Target, a phage protein from Sulfurimonas: MSRVIIEKECGCFKRSDYQNNVEYATKEEALTQALEIAKDMNEVFCKKHVFQAVENGDDIVIKVDMN

Starting binder, a nanobody: QVQLVESGGGLVQAGDSLRLSCAASGRTFSDYYMGWFRQALGKEREFVAVILSSFGGGYYTDSVKGRFTISRDNAKNTVYLQMNSLKPEDTAVYYCARIKDTEVGDVEDESEYAYWGQGTQVTVSS

Structure prediction before any mutation:
């Protein structure tokens, strides 16, 4: 079991239907979803942040940095 | 090329629900952001919601978050806007739109959208 963890829940995240700490059956599935989520976040959210999916053990973390 | 047709608008009371539909032509609509805008009489057109490609979930303007839900049925090439707990200030013409084929700048900016429906009127009486 692998989770997709969003490092910081910014204001744009609160305006979305995204859920934090979503669990997936495999790490491969979690990584695939996290890459698509990060792409959407970079394209849809305000440009104050940059989102990047990074592996962390059995989990995937979407890191949130200032742009 | 791409055609968008909205339906489901009407006259309802405050607190009621409505579901808007937007039927899109083309089999690749799931690869593009699709959204809803609205224009009240005498106002500029404003962003309401956009469908996110990764989940089929949405991103919303603050005034509708928690009341409206955008969703997508890829088999029918249709985007929906479920509008709950409607208020008189939600009265507007609602437009469905699809993003340009280019890189996205600001999904809330209507200039990023190349294809627009004709609009459907939603009127919420108090």
């Amino acid at each position: 079991m692998s989770r997709v963890i969003i490092e910081k829940e910014c204001g744009c995240f609160k305006r979305s239907d995204y859920q934090n700490n979503v669990e997936y059956a495999t790490k491969e599935e979690a990584l695939t979803q996290a890459l698509e989520i990060a792409k959407d976040m970079n394209e849809v959210f305000c440009k104050k942040h940059v989102f990047q999916a990074v592996e962390n053990g059995d989990d995937i973390v979407i890191k949130v940095d200032m742009n | 090329q791409v055609q968008l047709v909205e339906s489901g608008g009407g006259l309802v009371q405050a607190g009621d629900s409505l579901r808007l539909s937007c039927a899109a032509s083309g089999r690749t609509f799931s690869d593009y952001y699709m959204g809803w805008f609205r224009q009240a009489l005498g106002k500029e057109r404003e962003f309401v919601a956009v469908i996110l490609s990764s989940f089929g979930g949405g991103y919303y303007t603050d005034s509708v978050k928690g009341r409206f839900t955008i969703s997508r049925d890829n088999a029918k090439n249709t985007v929906y806007l479920q509008m709950n707990s409607l208020k008189p200030e939600d009265t507007a013409v609602y437009y469905c739109a699809r993003i340009k084929d280019t890189e996205v700048g600001d999904v809330e900016d209507e200039s990023e959208y190349a294809y627009w429906g004709q609009g459907t009127q939603v009127t919420v009486s108090s």

The site joins two stretches of the target, one running from Cys12 to Tyr18 and a largely helical one from Gln33 to Lys47. The target's Tyr18, Val44 and Phe45 offer hydrophobic surface, while its Arg15, Asp17, Asp40 and Glu43 supply charge. The starting nanobody meets them mainly through CDR2 and the adjoining framework, with a few contacts from CDR1 and CDR3.

Each effect rests on a computer's assessment of a predicted interface, so neither structures nor outcomes are measured. Numbering is sequential along each chain, not by an antibody scheme. Every mutation is in the binder, and each variant is compared with the baseline, the best design so far.

## Variant 1

Problem: Would you expect L52Y, S54K and V107L to destabilise the complex?

Solution: Yes, it is likely much destabilised. The binder's Ser54 hydrogen bonds to target Tyr18 and Asp40, while its Leu52 and Val107 rest on target Val44. All three replacements are larger and may crowd the site, but the variant has no reliable pose to check. The baseline stands.

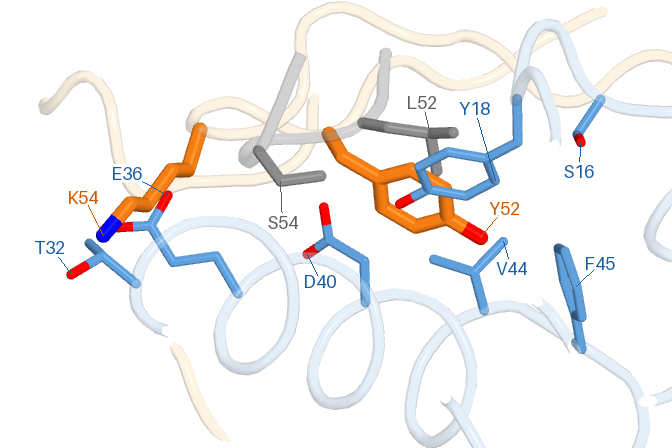
L52Y and S54K laid onto the baseline pose near target Tyr18, Asp40 and Val44, with old side chains gray, new ones orange and target residues blue. In every panel, a dashed line is a polar contact in that particular model; the discussion ignores those that don't recur across predictions.

## Variant 2

Problem: A quick check on L52Y, S54R and Y59G: gain, loss or wash?

Solution: A large predicted loss. In the baseline, binder Tyr59 lies against target Cys12, Arg15, Ser16, Val44 and Phe45, bridging both stretches. Glycine removes that bridge, a plausible cost, although three mutations and an uncertain pose leave the blame unassigned.

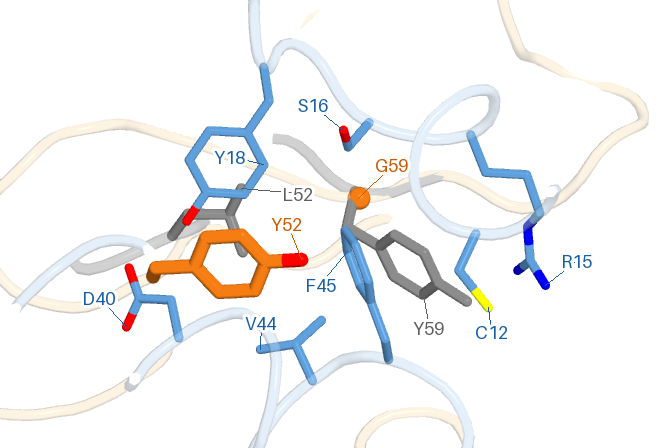
L52Y and Y59G laid onto the baseline pose near target Arg15, Tyr18 and Phe45.

## Variant 3

Problem: Does Y59W improve complementarity with the target?

Solution: No, predicted binding worsens sharply, and the binder cannot be placed with confidence. Tryptophan keeps the position aromatic, but its double ring may be too bulky for the space tyrosine fills between target Arg15 and Phe45.

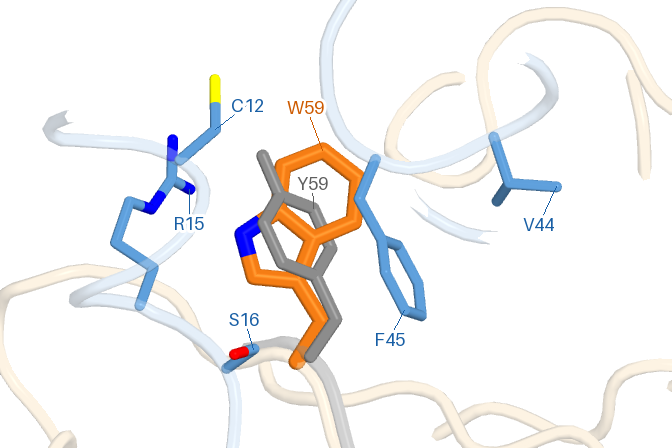
Y59W beside target Cys12, Arg15 and Phe45.

## Variant 4

Problem: Suppose G57Y, Y59Q and G105D are on your order sheet: do they hurt binding?

Solution: Yes, modelled binding suffers badly, and no dependable pose emerges. In the baseline, binder Gly57 only grazes target Asp17, and binder Gly105 brushes target Glu43 and Lys47. New side chains there could interfere, or losing the ring at 59 could be enough.

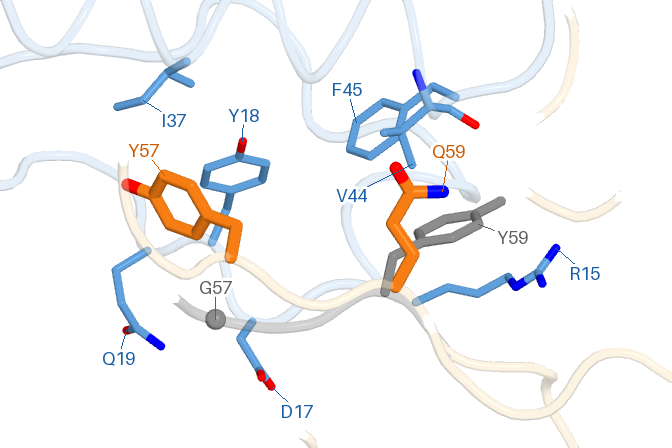
Y59Q and G57Y laid onto the baseline pose near target Asp17, Tyr18 and Phe45.

## Variant 5

Problem: Would you expect L52Y with Y59N to destabilise the complex?

Solution: Yes, predicted stability falls steeply, leaving the pose unclear. Asparagine is probably too short and polar to replace tyrosine against target Val44 and Phe45. L52Y alters a leucine that touches target Tyr18 and Val44, but its own effect is not isolated.

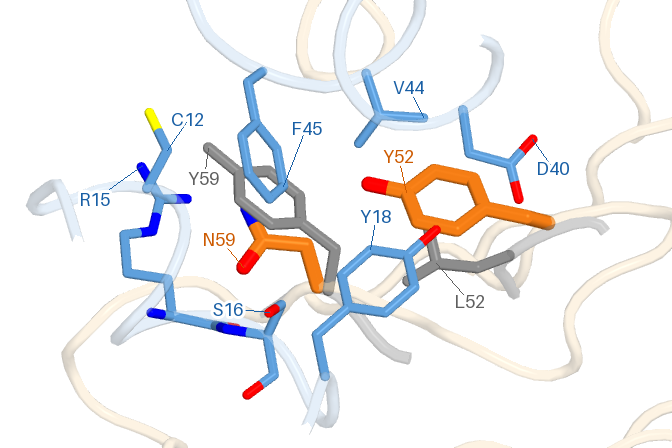
Y59N and L52Y laid onto the baseline pose near target Tyr18, Val44 and Phe45.

## Variant 6

Problem: Now L52Y with Y59R: gain, loss or wash?

Solution: A heavy computed loss, with no trustworthy pose. Arginine would bring positive charge close to target Arg15, which the tyrosine both lies against and hydrogen bonds to. Repulsion and poorer packing are plausible, though L52Y may contribute.

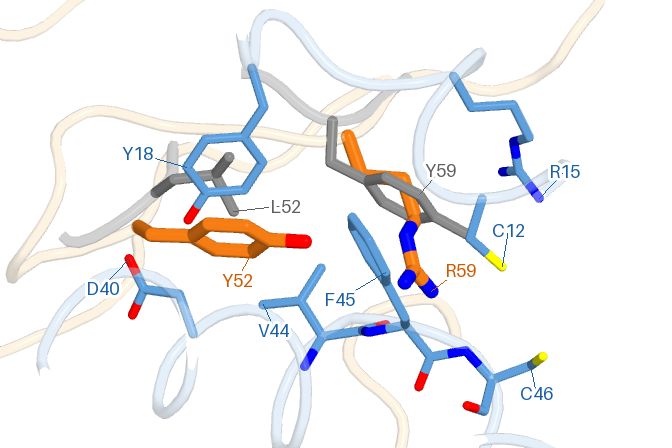
Y59R and L52Y laid onto the baseline pose near target Arg15, Tyr18 and Phe45.

## Variant 7

Problem: Do G57I, Y59F and D106W improve the fit at the interface?

Solution: Yes, predicted binding improves, and all three enter the baseline. Binder Asp106 has no lasting contact, whereas Trp106 spreads over the target from Asn42 to Lys47. Ile57 packs against target Asp17 and Tyr18, and Phe59 keeps most of tyrosine's packing without its hydrogen bond.

The pose shifts too. Binder Val107 gains a backbone hydrogen bond with target Val44 and contact with Phe45, while binder Leu52 leaves target Tyr18 and Val44, and binder Tyr33 loses its bond to target Glu43. Added hydrophobic burial probably outweighs these losses, but no single mutation can take the credit.

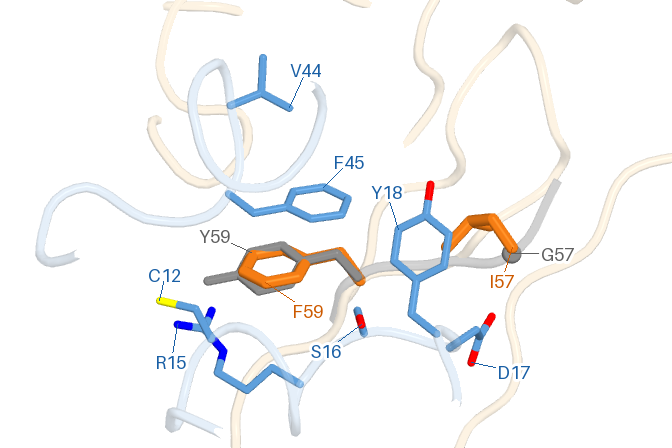
Y59F and G57I beside target Arg15, Asp17, Tyr18 and Phe45.

## Variant 8

Problem: Before ordering F55I, would you say it hurts binding?

Solution: Yes, predicted binding suffers. In this baseline, binder Phe55 rests on target Glu36, and isoleucine reaches target Tyr18 and Ile37 as well. The contacts do not explain the decline, so touching more residues is no guarantee of improvement.

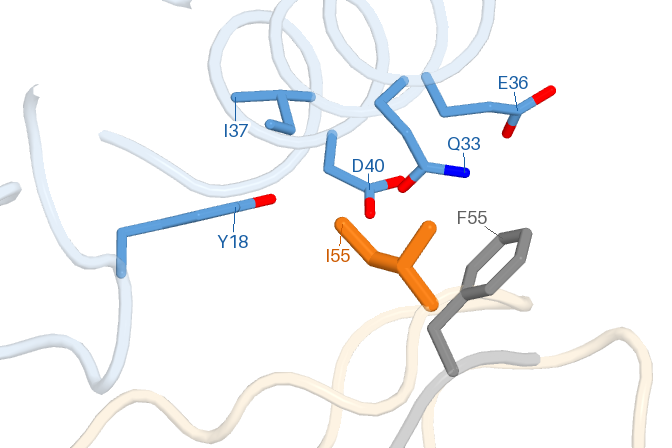
F55I beside target Tyr18, Glu36 and Ile37.

## Variant 9

Problem: Should E103S destabilise the complex?

Solution: Yes, it is likely destabilised. Neither side chain holds a contact with the target, yet binder Trp106 loses target Asn42 and Glu43, and binder Val107 loses its backbone bond to target Val44. The binder's Glu103 may therefore help to shape CDR3.

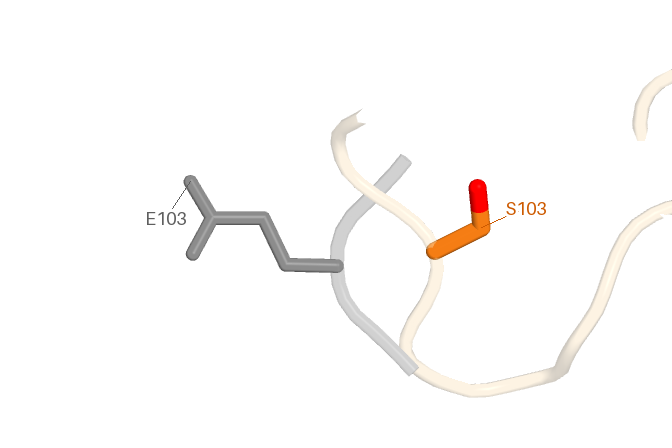
E103S, with no target residue near enough to draw.

## Variant 10

Problem: What is your call on G58T: gain, loss or wash?

Solution: A large predicted loss, without a credible pose. The backbone of binder Gly58 hydrogen bonds to target Asp17. Threonine's branched side chain may obstruct that close approach or disfavor the backbone shape it needs.

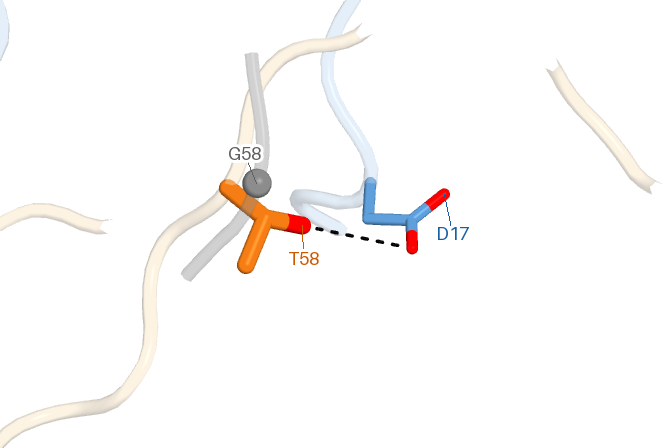
G58T beside target Asp17.

## Variant 11

Problem: Does F55R make the interface more complementary?

Solution: Yes, modelled binding improves, and Arg55 joins the baseline. Phenylalanine merely leans on target Glu36, whereas arginine forms a salt bridge with target Asp40. Positive charge appears to suit this acidic helix face. Meanwhile, binder Ile57 trades contact with target Asp17 for Phe45.

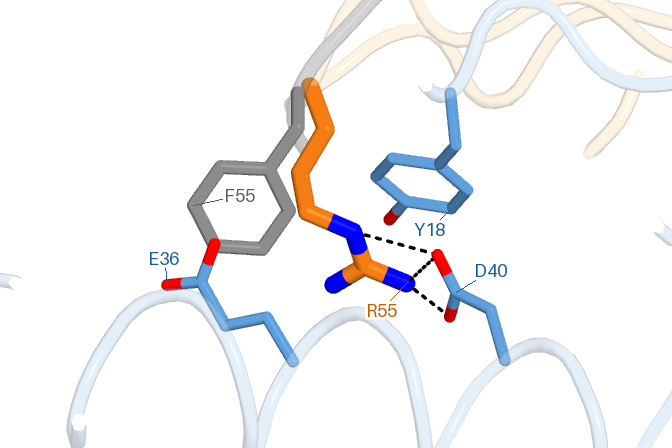
F55R beside target Tyr18, Glu36 and Asp40.

## Variant 12

Problem: Before F59E and D109E go on an order sheet, do they hurt binding?

Solution: Yes, expected binding suffers severely, and the pose is unresolved. Binder Asp109 has no persistent contact in this baseline, and its mutation is conservative. Suspicion falls on F59E, which would bury a charge where the ring meets target Cys12 and Phe45, though the two are not separated.

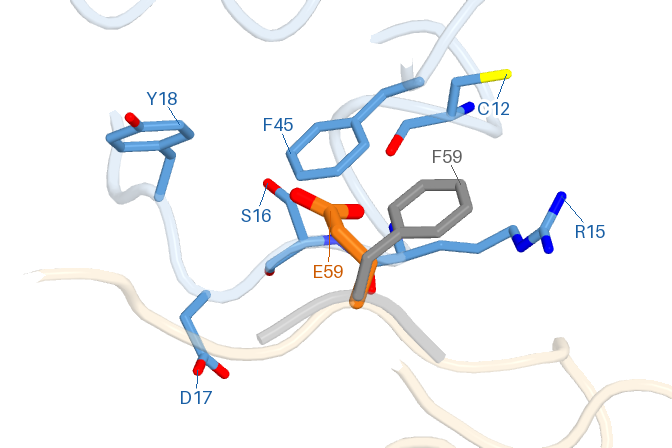
F59E laid onto the baseline pose near target Cys12, Arg15 and Phe45.

## Variant 13

Problem: Would you expect I57F with V107G to make the complex less stable?

Solution: Yes, likely far less stable, with no convincing pose. Phenylalanine may overfill the space binder Ile57 occupies against target Tyr18 and Phae45, while glycine removes the side chain covering target Val44 and Phe45. Either could be responsible.

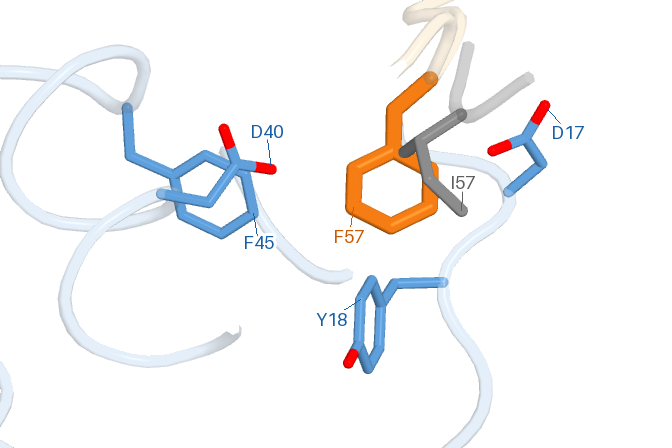
I57F beside target Asp17, Tyr18 and Phe45.

## Variant 14

Problem: A quick check on F59Q: gain, loss or wash?

Solution: A large computed loss. Glutamine hydrogen bonds to the backbone of target Cys12 but gives up the ring's packing against Cys12 and Arg15. Binder Ile57 also loses target Phe45, and binder Trp106 loses target Asn42 and Glu43. Although the binder's Tyr33 and Leu52 regain contacts, a polar bond seems a poor exchange for a well-fitted ring.

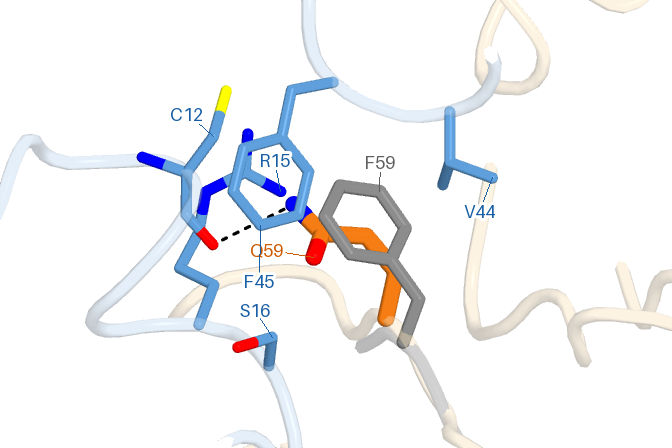
F59Q beside target Cys12, Ser16, Val44 and Phe45.

## Variant 15

Problem: Do R55Y, I57V and F59L improve complementarity?

Solution: No, predicted binding worsens greatly. Tyr55 hydrogen bonds to target Gln33 but forfeits the salt bridge to Asp40, and Val57 touches target Asp17 in place of Phe45. Leu59 keeps the ring's partners, while binder Trp106 loses target Asn42 through Val44. Several losses may be adding up.

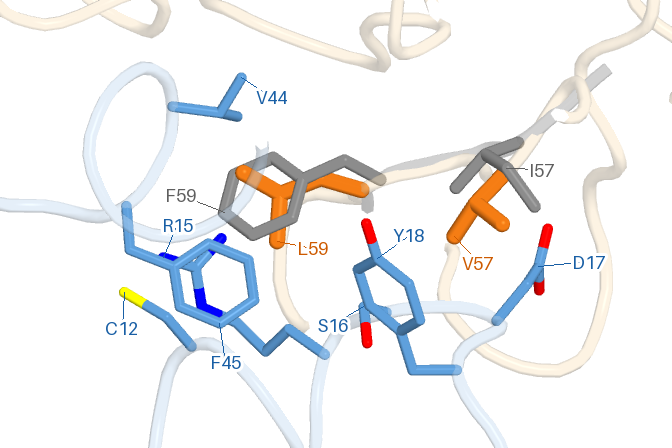
F59L and I57V beside target Arg15, Asp17, Tyr18 and Phe45.

## Variant 16

Problem: If you order Y33N with V104N, should you expect binding to suffer?

Solution: No, the pair is predicted to help, and both join the baseline. The binder's Tyr33 and Val104 both lie against target Val44, whereas Asn33 makes no regular contact and Asn104 only skims target Glu43. The benefit may be indirect: binder Leu52 returns to target Val44, and binder Arg55 gains a hydrogen bond to target Gln33 and packing against Glu36. Which mutation matters more is unknown.

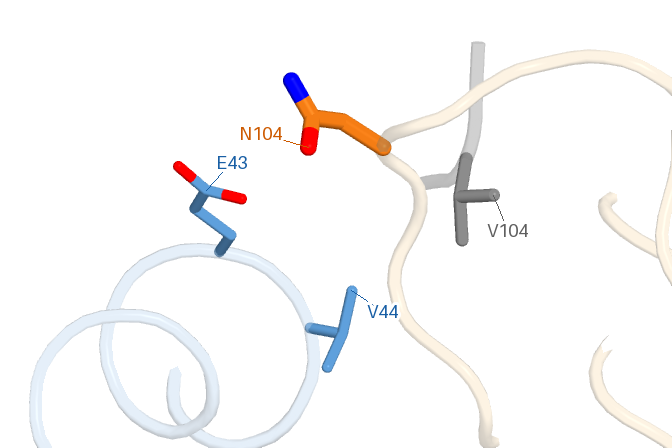
V104N beside target Glu43 and Val44.

## Variant 17

Problem: Would you expect V107N to destabilise the complex?

Solution: Yes, it is likely strongly destabilised. Asparagine still touches target Val44 but loses valine's backbone bond to it and the contact with target Phe45. Binder Trp106 also slips off target Asn42 and Glu43. New polar links from the framework to target Arg15 and Asp17 do not compensate, suggesting that hydrophobic Val107 seats CDR3.

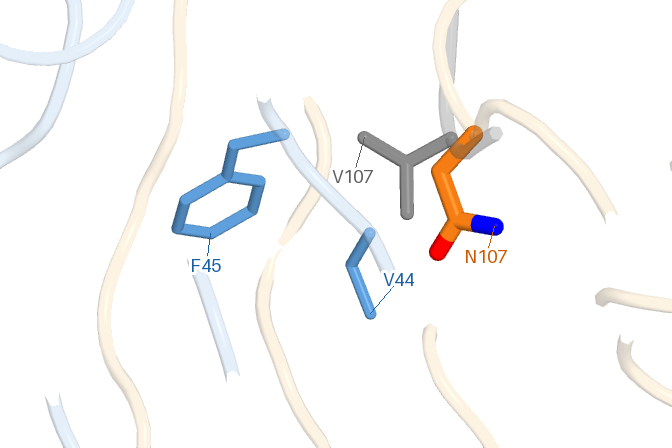
V107N beside target Val44 and Phe45.

## Variant 18

Problem: Take I57E, G105A and D109T together: gain, loss or wash?

Solution: A large predicted loss, with no reliable pose. Glutamate brings charge to where binder Ile57 meets target Tyr18 and Phae45. Threonine cannot keep the salt bridge that binder Asp109 now makes with target Lys47, and alanine adds bulk near target Glu43 and Val44. Any of these could contribute.

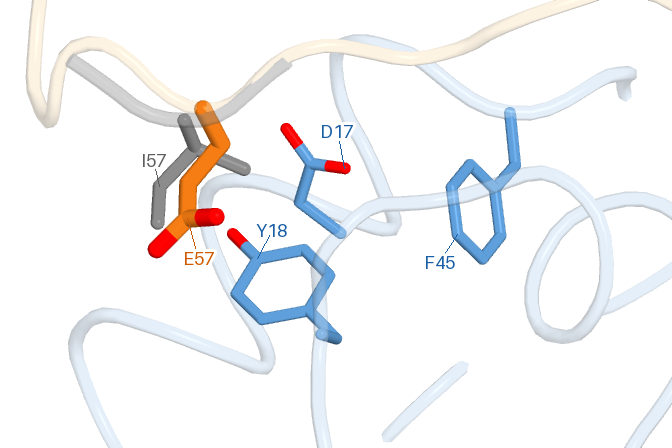
I57E beside target Asp17, Tyr18 and Phe45.

## What the target wants

The best design is variant 16, which carries Y33N, F55R, G57I, Y59F, V104N and D106W. Its interface is confidently modelled, and it is predicted to bind far better than the start.

Final sequence: QVQLVESGGGLVQAGDSLRLSCAASGRTFSDYNMGWFRQALGKEREFVAVILSSRGIGFYTDSVKGRFTISRDNAKNTVYLQMNSLKPEDTAVYYCARIKDTENGWVEDESEYAYWGQGTQVTVSS

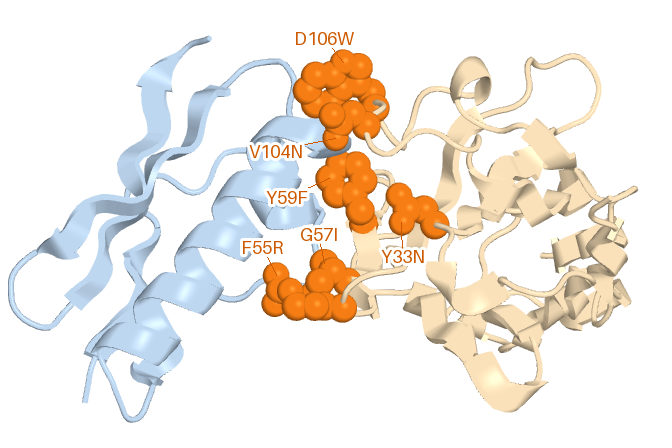
The whole final complex, with the target pale blue, the binder pale orange and side chains that differ from the start as orange spheres.

The predictions favor a hydrophobic core around target Val44 and Phe45, built from the binder's Leu52, Ile57, Phe59, Trp106 and Val107. That means aliphatic side chains at 52, 57 and 107, a single aromatic ring at 59 and a broad one at 106, although the gains at 57, 59 and 106 are seen only together.

Around this core, they favor matched charges: binder Arg55 by target Glu36 and Asp40, binder Glu108 by target Arg15, and binder Asp109 by target Lys47. They also favor keeping the backbone bonds from binder Gly58 and Tyr60 to target Asp17 and Arg15. The binder's Glu103 and its paired asparagines at 33 and 104 seem to help with little direct contact.

The predictions argue against tryptophan or a polar replacement for the ring at 59, threonine at 58, isoleucine at 55 and asparagine at 107. They also disfavor every tested combination that enlarges position 52 or 54, and every variant that loosens binder Trp106 from target Asn42 and Glu43, even when new hydrogen bonds appear elsewhere.